A helical minibinder against a Mur ligase C-terminal domain

The binder covered a largely helical surface of a Mur ligase C-terminal domain-containing protein from an uncultured bacterium. One part of this surface was hydrophobic, rich in leucine, isoleucine and aromatic side chains, while the adjoining part mixed small residues with charged ones.

Target sequence: MAAIGAVFAWGLSPLEIKKALPQLKGVAHRLEFVREFKGVKYYNDTAATIPDAAISALGSFEKSIVLIAGGSDKNLDFSAFASQICDKANHLILLKGDATNKLLDKIRKCGEESFVNSIEVVDSMESAVLAAKKIAEVNSVVLLSPGAASFGLFANEFDRGDKFRDAVKKLK

Starting binder sequence: SRELYREALEYAYRYAKAYSKKFGFSDEEKIQFNFLVQQQVEEARRESPEALERLRAYAENFLASQ

In silico complex, binder last:
């Protein structure tokens, strides 16, 4: 991360930025492209263990997004993340946990009824990826960016990301 | 605060999009660059309101000069 941390995008030349970007593309678990399957691109951002990181990841895409989010709470504020979800996500799948409960409370206040009623809560990454596959349209993105801690369902955030990668690679 | 933060995120997104278009970034480069820019807004927010305002203003000035 030291090389990435040394790159400050504001004020850099286009050549300096393009030179640095391949290093970001190779960073495991941080907005990592995993697979394109049947016209859908799958990204692993399991390193997003707090809302701010997930807000950034969700804001990085212009295409239709199926977001996999939620999990365990470390007494954080989910108001901004819920608002970004209501603004940017086309579909939402939530990993079971107390962060998920807080997100749902906030999303119910800003989300349209049809969006809110379509939210699935799952208790495994395999179920999350299968649910995402079923609803994702051609030219859309499936993004794992939890914005929450992993310790409810997973050993750690890397275990969470590995399970996402495995599930995505097994899609048929 | 919250209004400045949301405004800074929006300007950062617009900045990254305009910059990427101007200098011909590929689709993947656009995504990674936008993520980098958004992360720097998050770092500025944690540092101080002044840092956040400086990034917002930088983005606004770039967009205005296009």

The binder had three helices, of which the second made most of the contacts. All structures and effects on binding described here came from computed models of the complex, not from measurement. Each variant carried one mutation and was compared with the baseline, the best design up to that point.

The first variant, L9Y, replaced a leucine in the binder's first helix that only grazed the target's Ile55. It scored level with the baseline and was not kept. The tyrosine merely brushed target Ser56, and although binder Tyr15 moved from target Trp10 to Phe8, the larger ring apparently found little to grip.

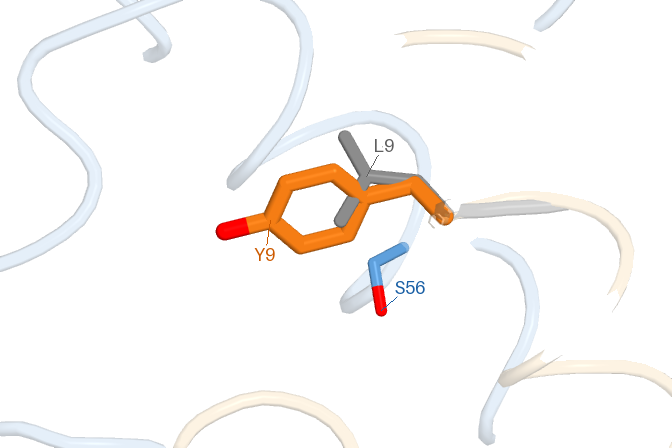
L9Y near target Ser56, with the old side chain in gray, the new one in orange and target residues in blue. The close-ups each come from a single predicted structure, whose polar contacts are dashed; some don't hold up in repeat predictions, and the text doesn't count them.

R6I removed a first-helix arginine that was hydrogen-bonded to target Ser83. The mutation was computed to be neutral and was set aside. Isoleucine made no lasting contact, which suggested that this hydrogen bond, like many exposed to water, contributed little.

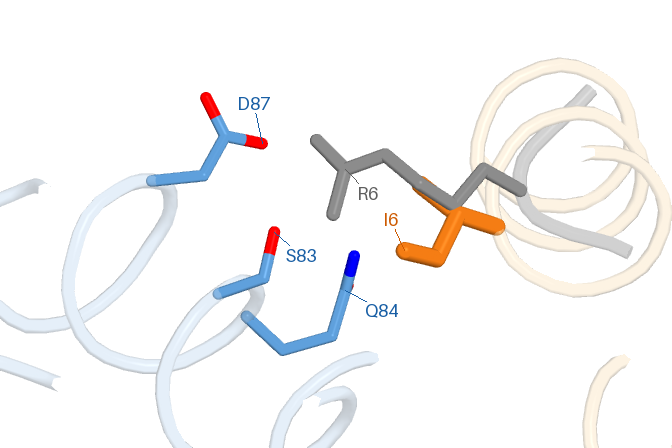
R6I with target Ser83, Gln84 and Asp87.

Near the binder's N-terminus, R2L changed an arginine that had no stable partner on the target. This variant scored above the baseline and replaced it. Leucine packed against target Ala80, and the binder shifted, with its Ala12 and Tyr15 trading target Trp10 for Phe8. A nonpolar side chain probably suited the alanine's methyl group and helped anchor this end of the helix.

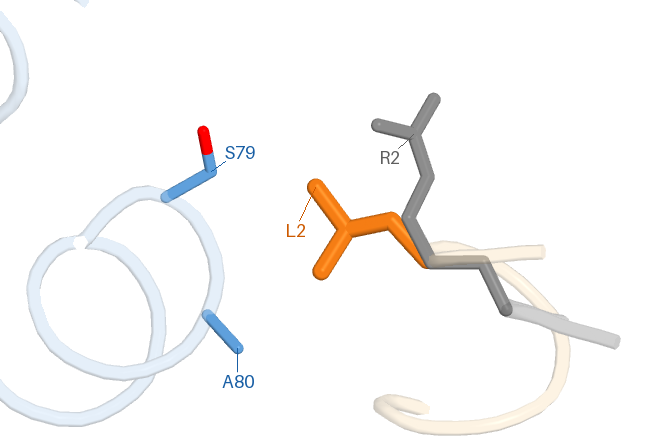
R2L with target Ser79 and Ala80.

In the second helix, Q32K altered a glutamine resting on target Leu21. The change was computed to be unfavorable, and the complex could no longer be modelled reliably. A positive charge may have been poorly suited to a nonpolar spot close to the target's own Lys25.

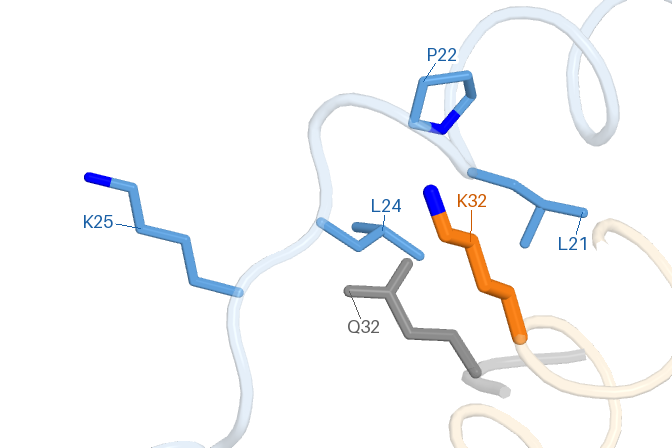
Q32K with target Leu21, Pro22, Leu24 and Lys25.

K30E reversed the charge of a second-helix residue that made no consistent contact. The variant scored about the same as the baseline, which stayed in place. The glutamate lay near target Glu62, while binder Lys17 formed a salt bridge with that same residue, so repulsion and attraction may have cancelled.

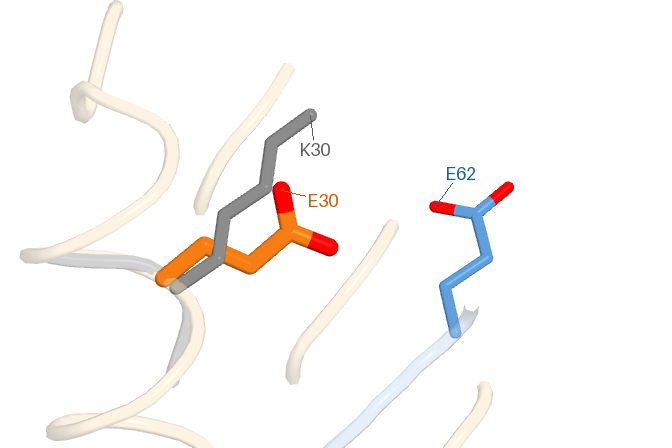
K30E with target Glu62.

The loop between the binder's first two helices held Phe25, which lay against target Ile17 and Lys18. F25E scored far below the baseline and gave no dependable binding position. A carboxylate was presumably a poor substitute for a ring that covered isoleucine and the hydrocarbon stem of lysine.

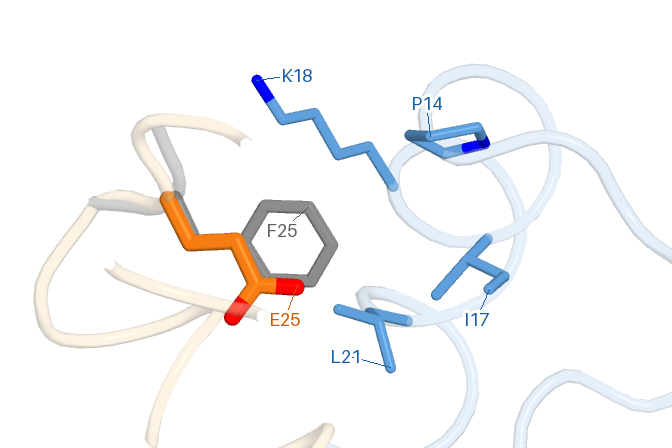
F25E with target Pro14, Ile17, Lys18 and Leu21.

Q38E put an acid in place of a second-helix glutamine packed against target Ser56 and Gly59. It was computed to be strongly unfavorable, and the binder's placement became uncertain. Since the two side chains are nearly the same size, the likely cause was a charge held close to the target backbone, or the loss of the amide as a hydrogen-bond donor.

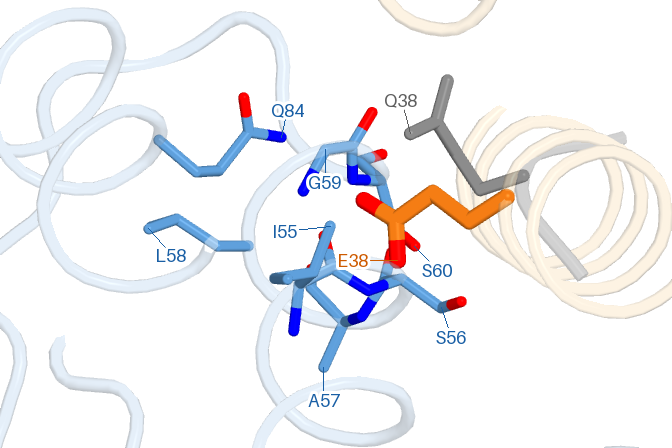
Q38E with target Ser56, Gly59 and Ser60.

Farther along that helix, R46S shortened an arginine that formed a salt bridge with target Asp52. The variant fell below the baseline in score and lacked a well-defined complex. Serine had neither the reach nor the charge to pair with the aspartate, which may account for the loss.

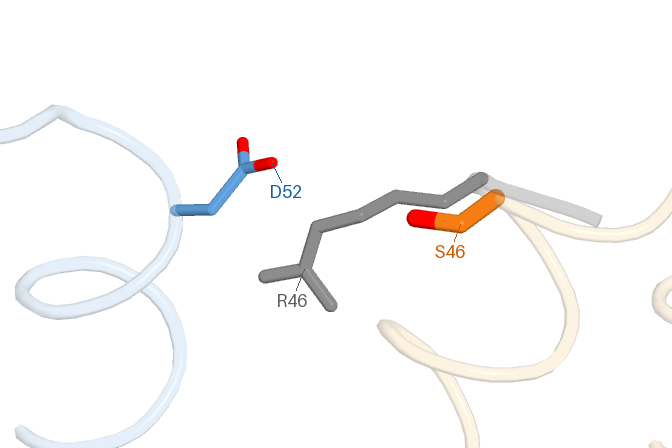
R46S with target Asp52.

E29H exchanged a glutamate early in the second helix, where it lay across target Lys18 and Leu21. The computed effect was unfavorable, with no trustworthy arrangement of the two chains. A mostly neutral histidine probably could not complement the lysine as glutamate had.

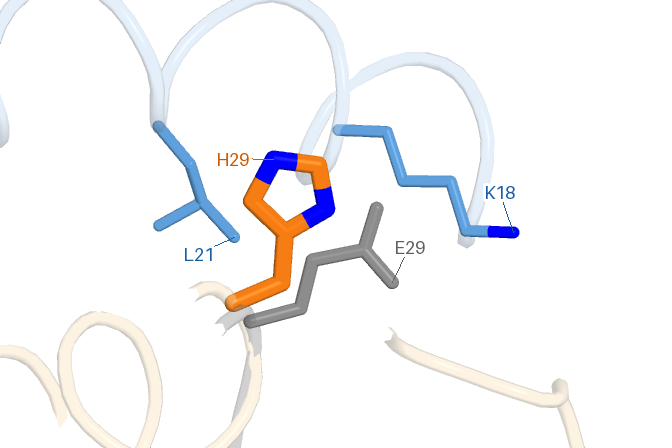
E29H with target Lys18 and Leu21.

D27E added one methylene group to an aspartate at the start of the second helix, which had no regular contact with the target. The variant scored far above the baseline and was carried forward. Glutamate formed salt bridges with target Lys41 and Lys63, and binder Ile31 gained contact with target Tyr43. The charge was unchanged, so the added reach was the likely advantage.

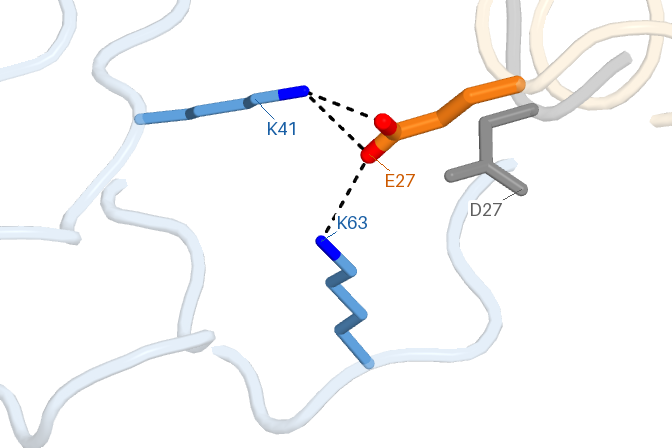
D27E with target Lys41 and Lys63.

At the end of the first helix, F23H replaced a phenylalanine lying on target Pro14. This mutation was computed to be highly unfavorable. Histidine still touched the proline, but the binder moved: its Leu2 and Tyr5 left target Ala80, and its Arg6 paired with target Asp52. The smaller, more polar ring may have held this edge too loosely to keep the rest aligned.

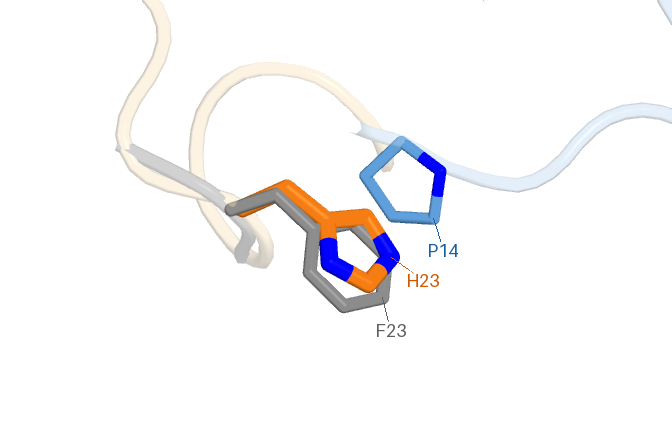
F23H with target Pro14.

Q39E introduced a charge in the middle of the second helix, where glutamine touched target Met1. It scored well below the baseline by a wide margin, and no credible complex emerged. That contact alone did not explain so large a loss, particularly as the nearby target Arg30 might have welcomed an acid.

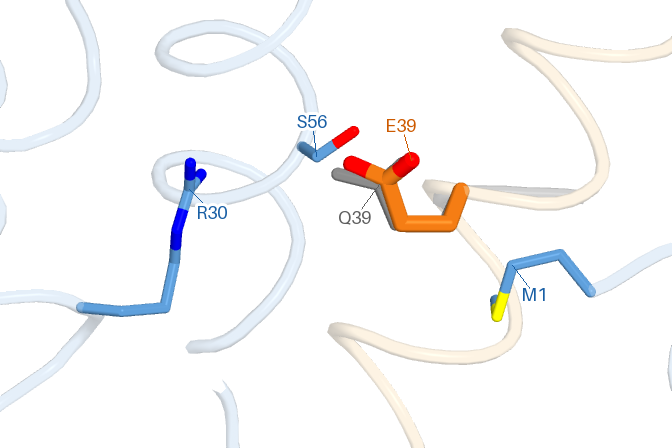
Q39E with target Met1, Arg30 and Ser56.

L2V trimmed the binder leucine that sat on target Ala80. The result was computed to be strongly unfavorable. Valine made no persistent contact, and a new salt bridge between binder Glu10 and target Lys88 did not compensate. Being nonpolar was apparently insufficient here without leucine's length and shape.

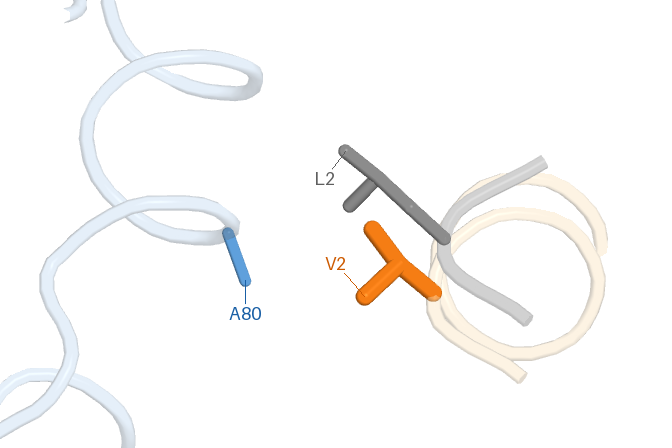
L2V with target Ala80.

E29H was then tried on the baseline that included D27E, again replacing the glutamate against target Lys18 and Leu21. This time it scored far below the baseline. Histidine only skimmed target Leu24, and the binder slid, pulling its Leu2 and Tyr5 off target Ala80. Both results suggested that the glutamate helped fix the binder's position beside the lysine.

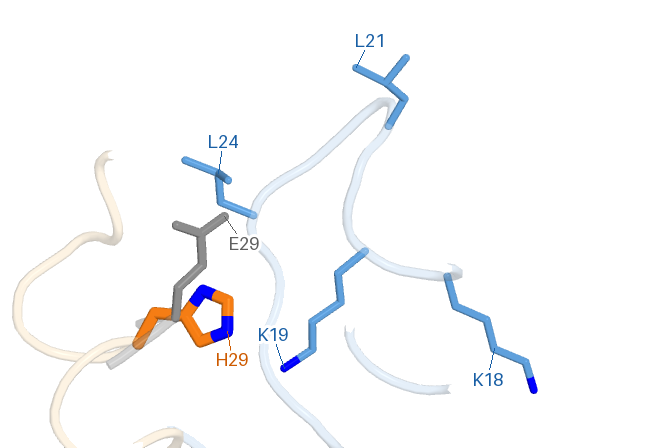
E29H with target Lys18, Lys19, Leu21 and Leu24.

F25Y added a hydroxyl to the loop phenylalanine that covered target Ile17 and Lys18. The variant scored below the baseline. Tyrosine hydrogen-bonded to the backbone of target Pro14 but left Ile17, and the backbone of binder Gly24 lost its hydrogen bond to target Lys18. Together with F25E, this pointed to a preference for a wholly nonpolar ring.

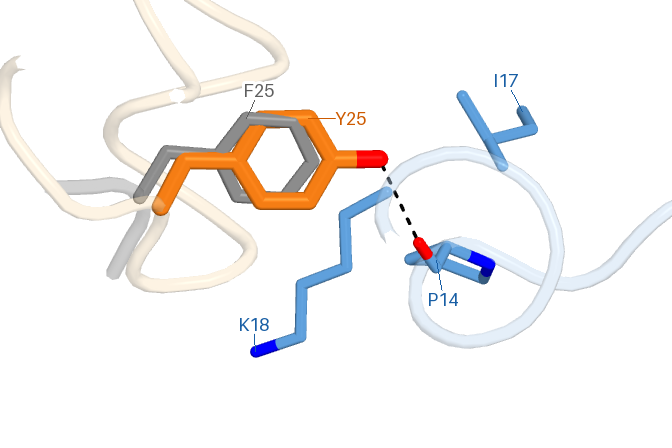
F25Y with target Pro14, Ile17 and Lys18.

In the third helix, Y58F removed the hydroxyl from a tyrosine that packed on target Phe8 and hydrogen-bonded to its backbone. The mutation was computed to be favorable and entered the baseline. Phenylalanine touched both Phe8 and Trp10 of the target, so aromatic packing seemed to matter more than the hydrogen bond. Contacts also changed elsewhere: binder Leu2 reached target Ser79, while binder Arg46 lost its salt bridge, showing that this pair was not indispensable.

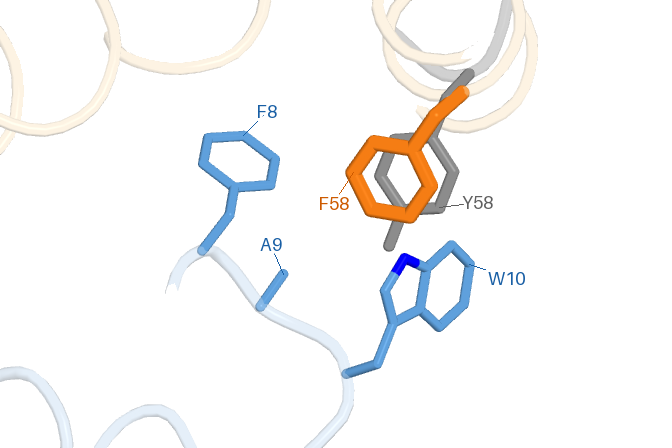
Y58F with target Phe8, Ala9 and Trp10.

Q32S shortened the binder glutamine that now spanned target Leu21 and Leu24. It scored far below the baseline. Serine kept contact with Leu21 but not Leu24. Since lysine had also fared poorly, the position seemed to call for a side chain both long and uncharged.

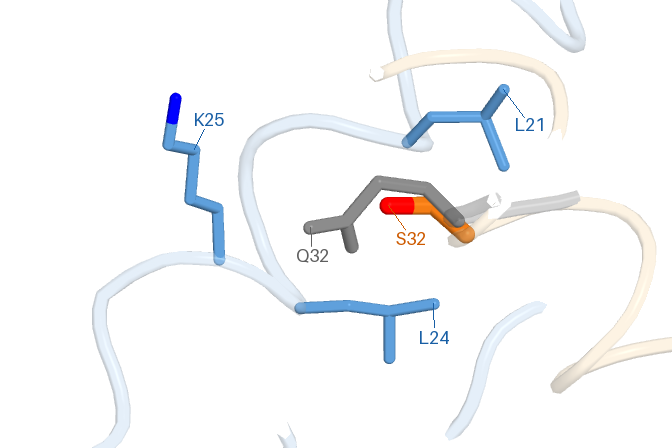
Q32S with target Leu21, Leu24 and Lys25.

Next to it, F33V replaced a phenylalanine seated on target Ile17 and Leu21. The computed effect was strongly unfavorable, leaving the binder without a settled position. Valine was probably too small to cover both residues, and its branched shape is also less suited to a helix.

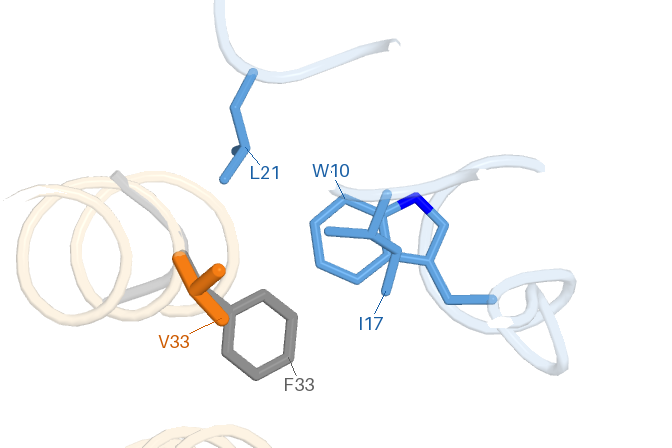
F33V with target Trp10, Ile17 and Leu21.

E42V changed a second-helix glutamate that hydrogen-bonded to target Ser56 and pressed against the like-charged target Asp52. This variant scored above the baseline and was adopted. Valine still packed on Asp52, and binder Tyr19 and Gln40 gained hydrogen bonds to the backbone of target Leu12 and Gly5, respectively. Relief of charge repulsion probably outweighed the lost bond to the serine.

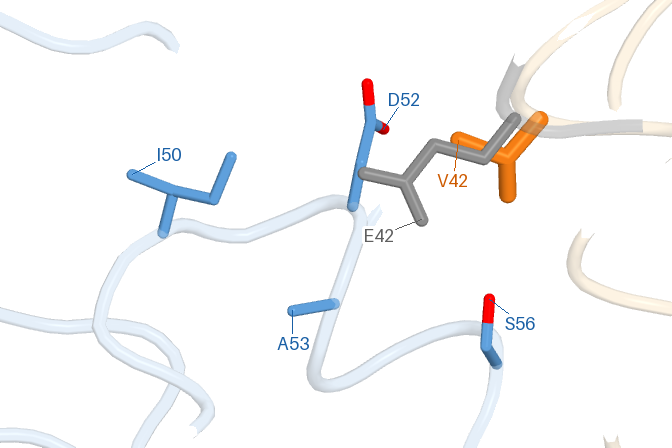
E42V with target Ile50, Asp52, Ala53 and Ser56.

The best design combined R2L, D27E, Y58F and E42V. It scored far above the starting binder, and its interface was predicted with confidence. In its model, binder Arg46 again paired with target Asp52, but the salt bridges of binder Glu27 were no longer evident, leaving some doubt about why that mutation had helped.

Final binder sequence: SLELYREALEYAYRYAKAYSKKFGFSEEEKIQFNFLVQQQVVEARRESPEALERLRAFAENFLASQ

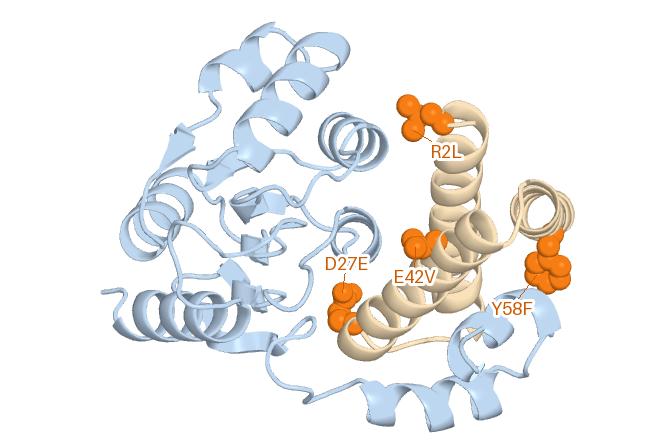
The final complex, with the target in pale blue, the binder in pale orange and the side chains that differ from the start as orange spheres.

Overall, the predictions favored large nonpolar rings on the target's hydrophobic surface. Binder Phe23, Phe25 and Phe33 covered target Pro14, Ile17 and Leu21, and binder Phe58 lay on target Phe8. Leucine at binder position 2 reached target Ala80, whereas valine did not. Binder Phe35 and Leu36 also packed into the interface, though neither was varied.

Among the binder's polar positions, the models preferred neutral glutamines at 32, 38 and 39, and glutamates at 27 and 29, toward the target's lysines. Near target Asp52, they favored arginine at binder position 46 and an uncharged residue at 42. The substitutions tried at binder positions 6, 9 and 30 made little difference. The changes to avoid, by these predictions, were shrinking a packed side chain, adding polarity to the hydrophobic contacts, and placing a charge where a glutamine lay against the target.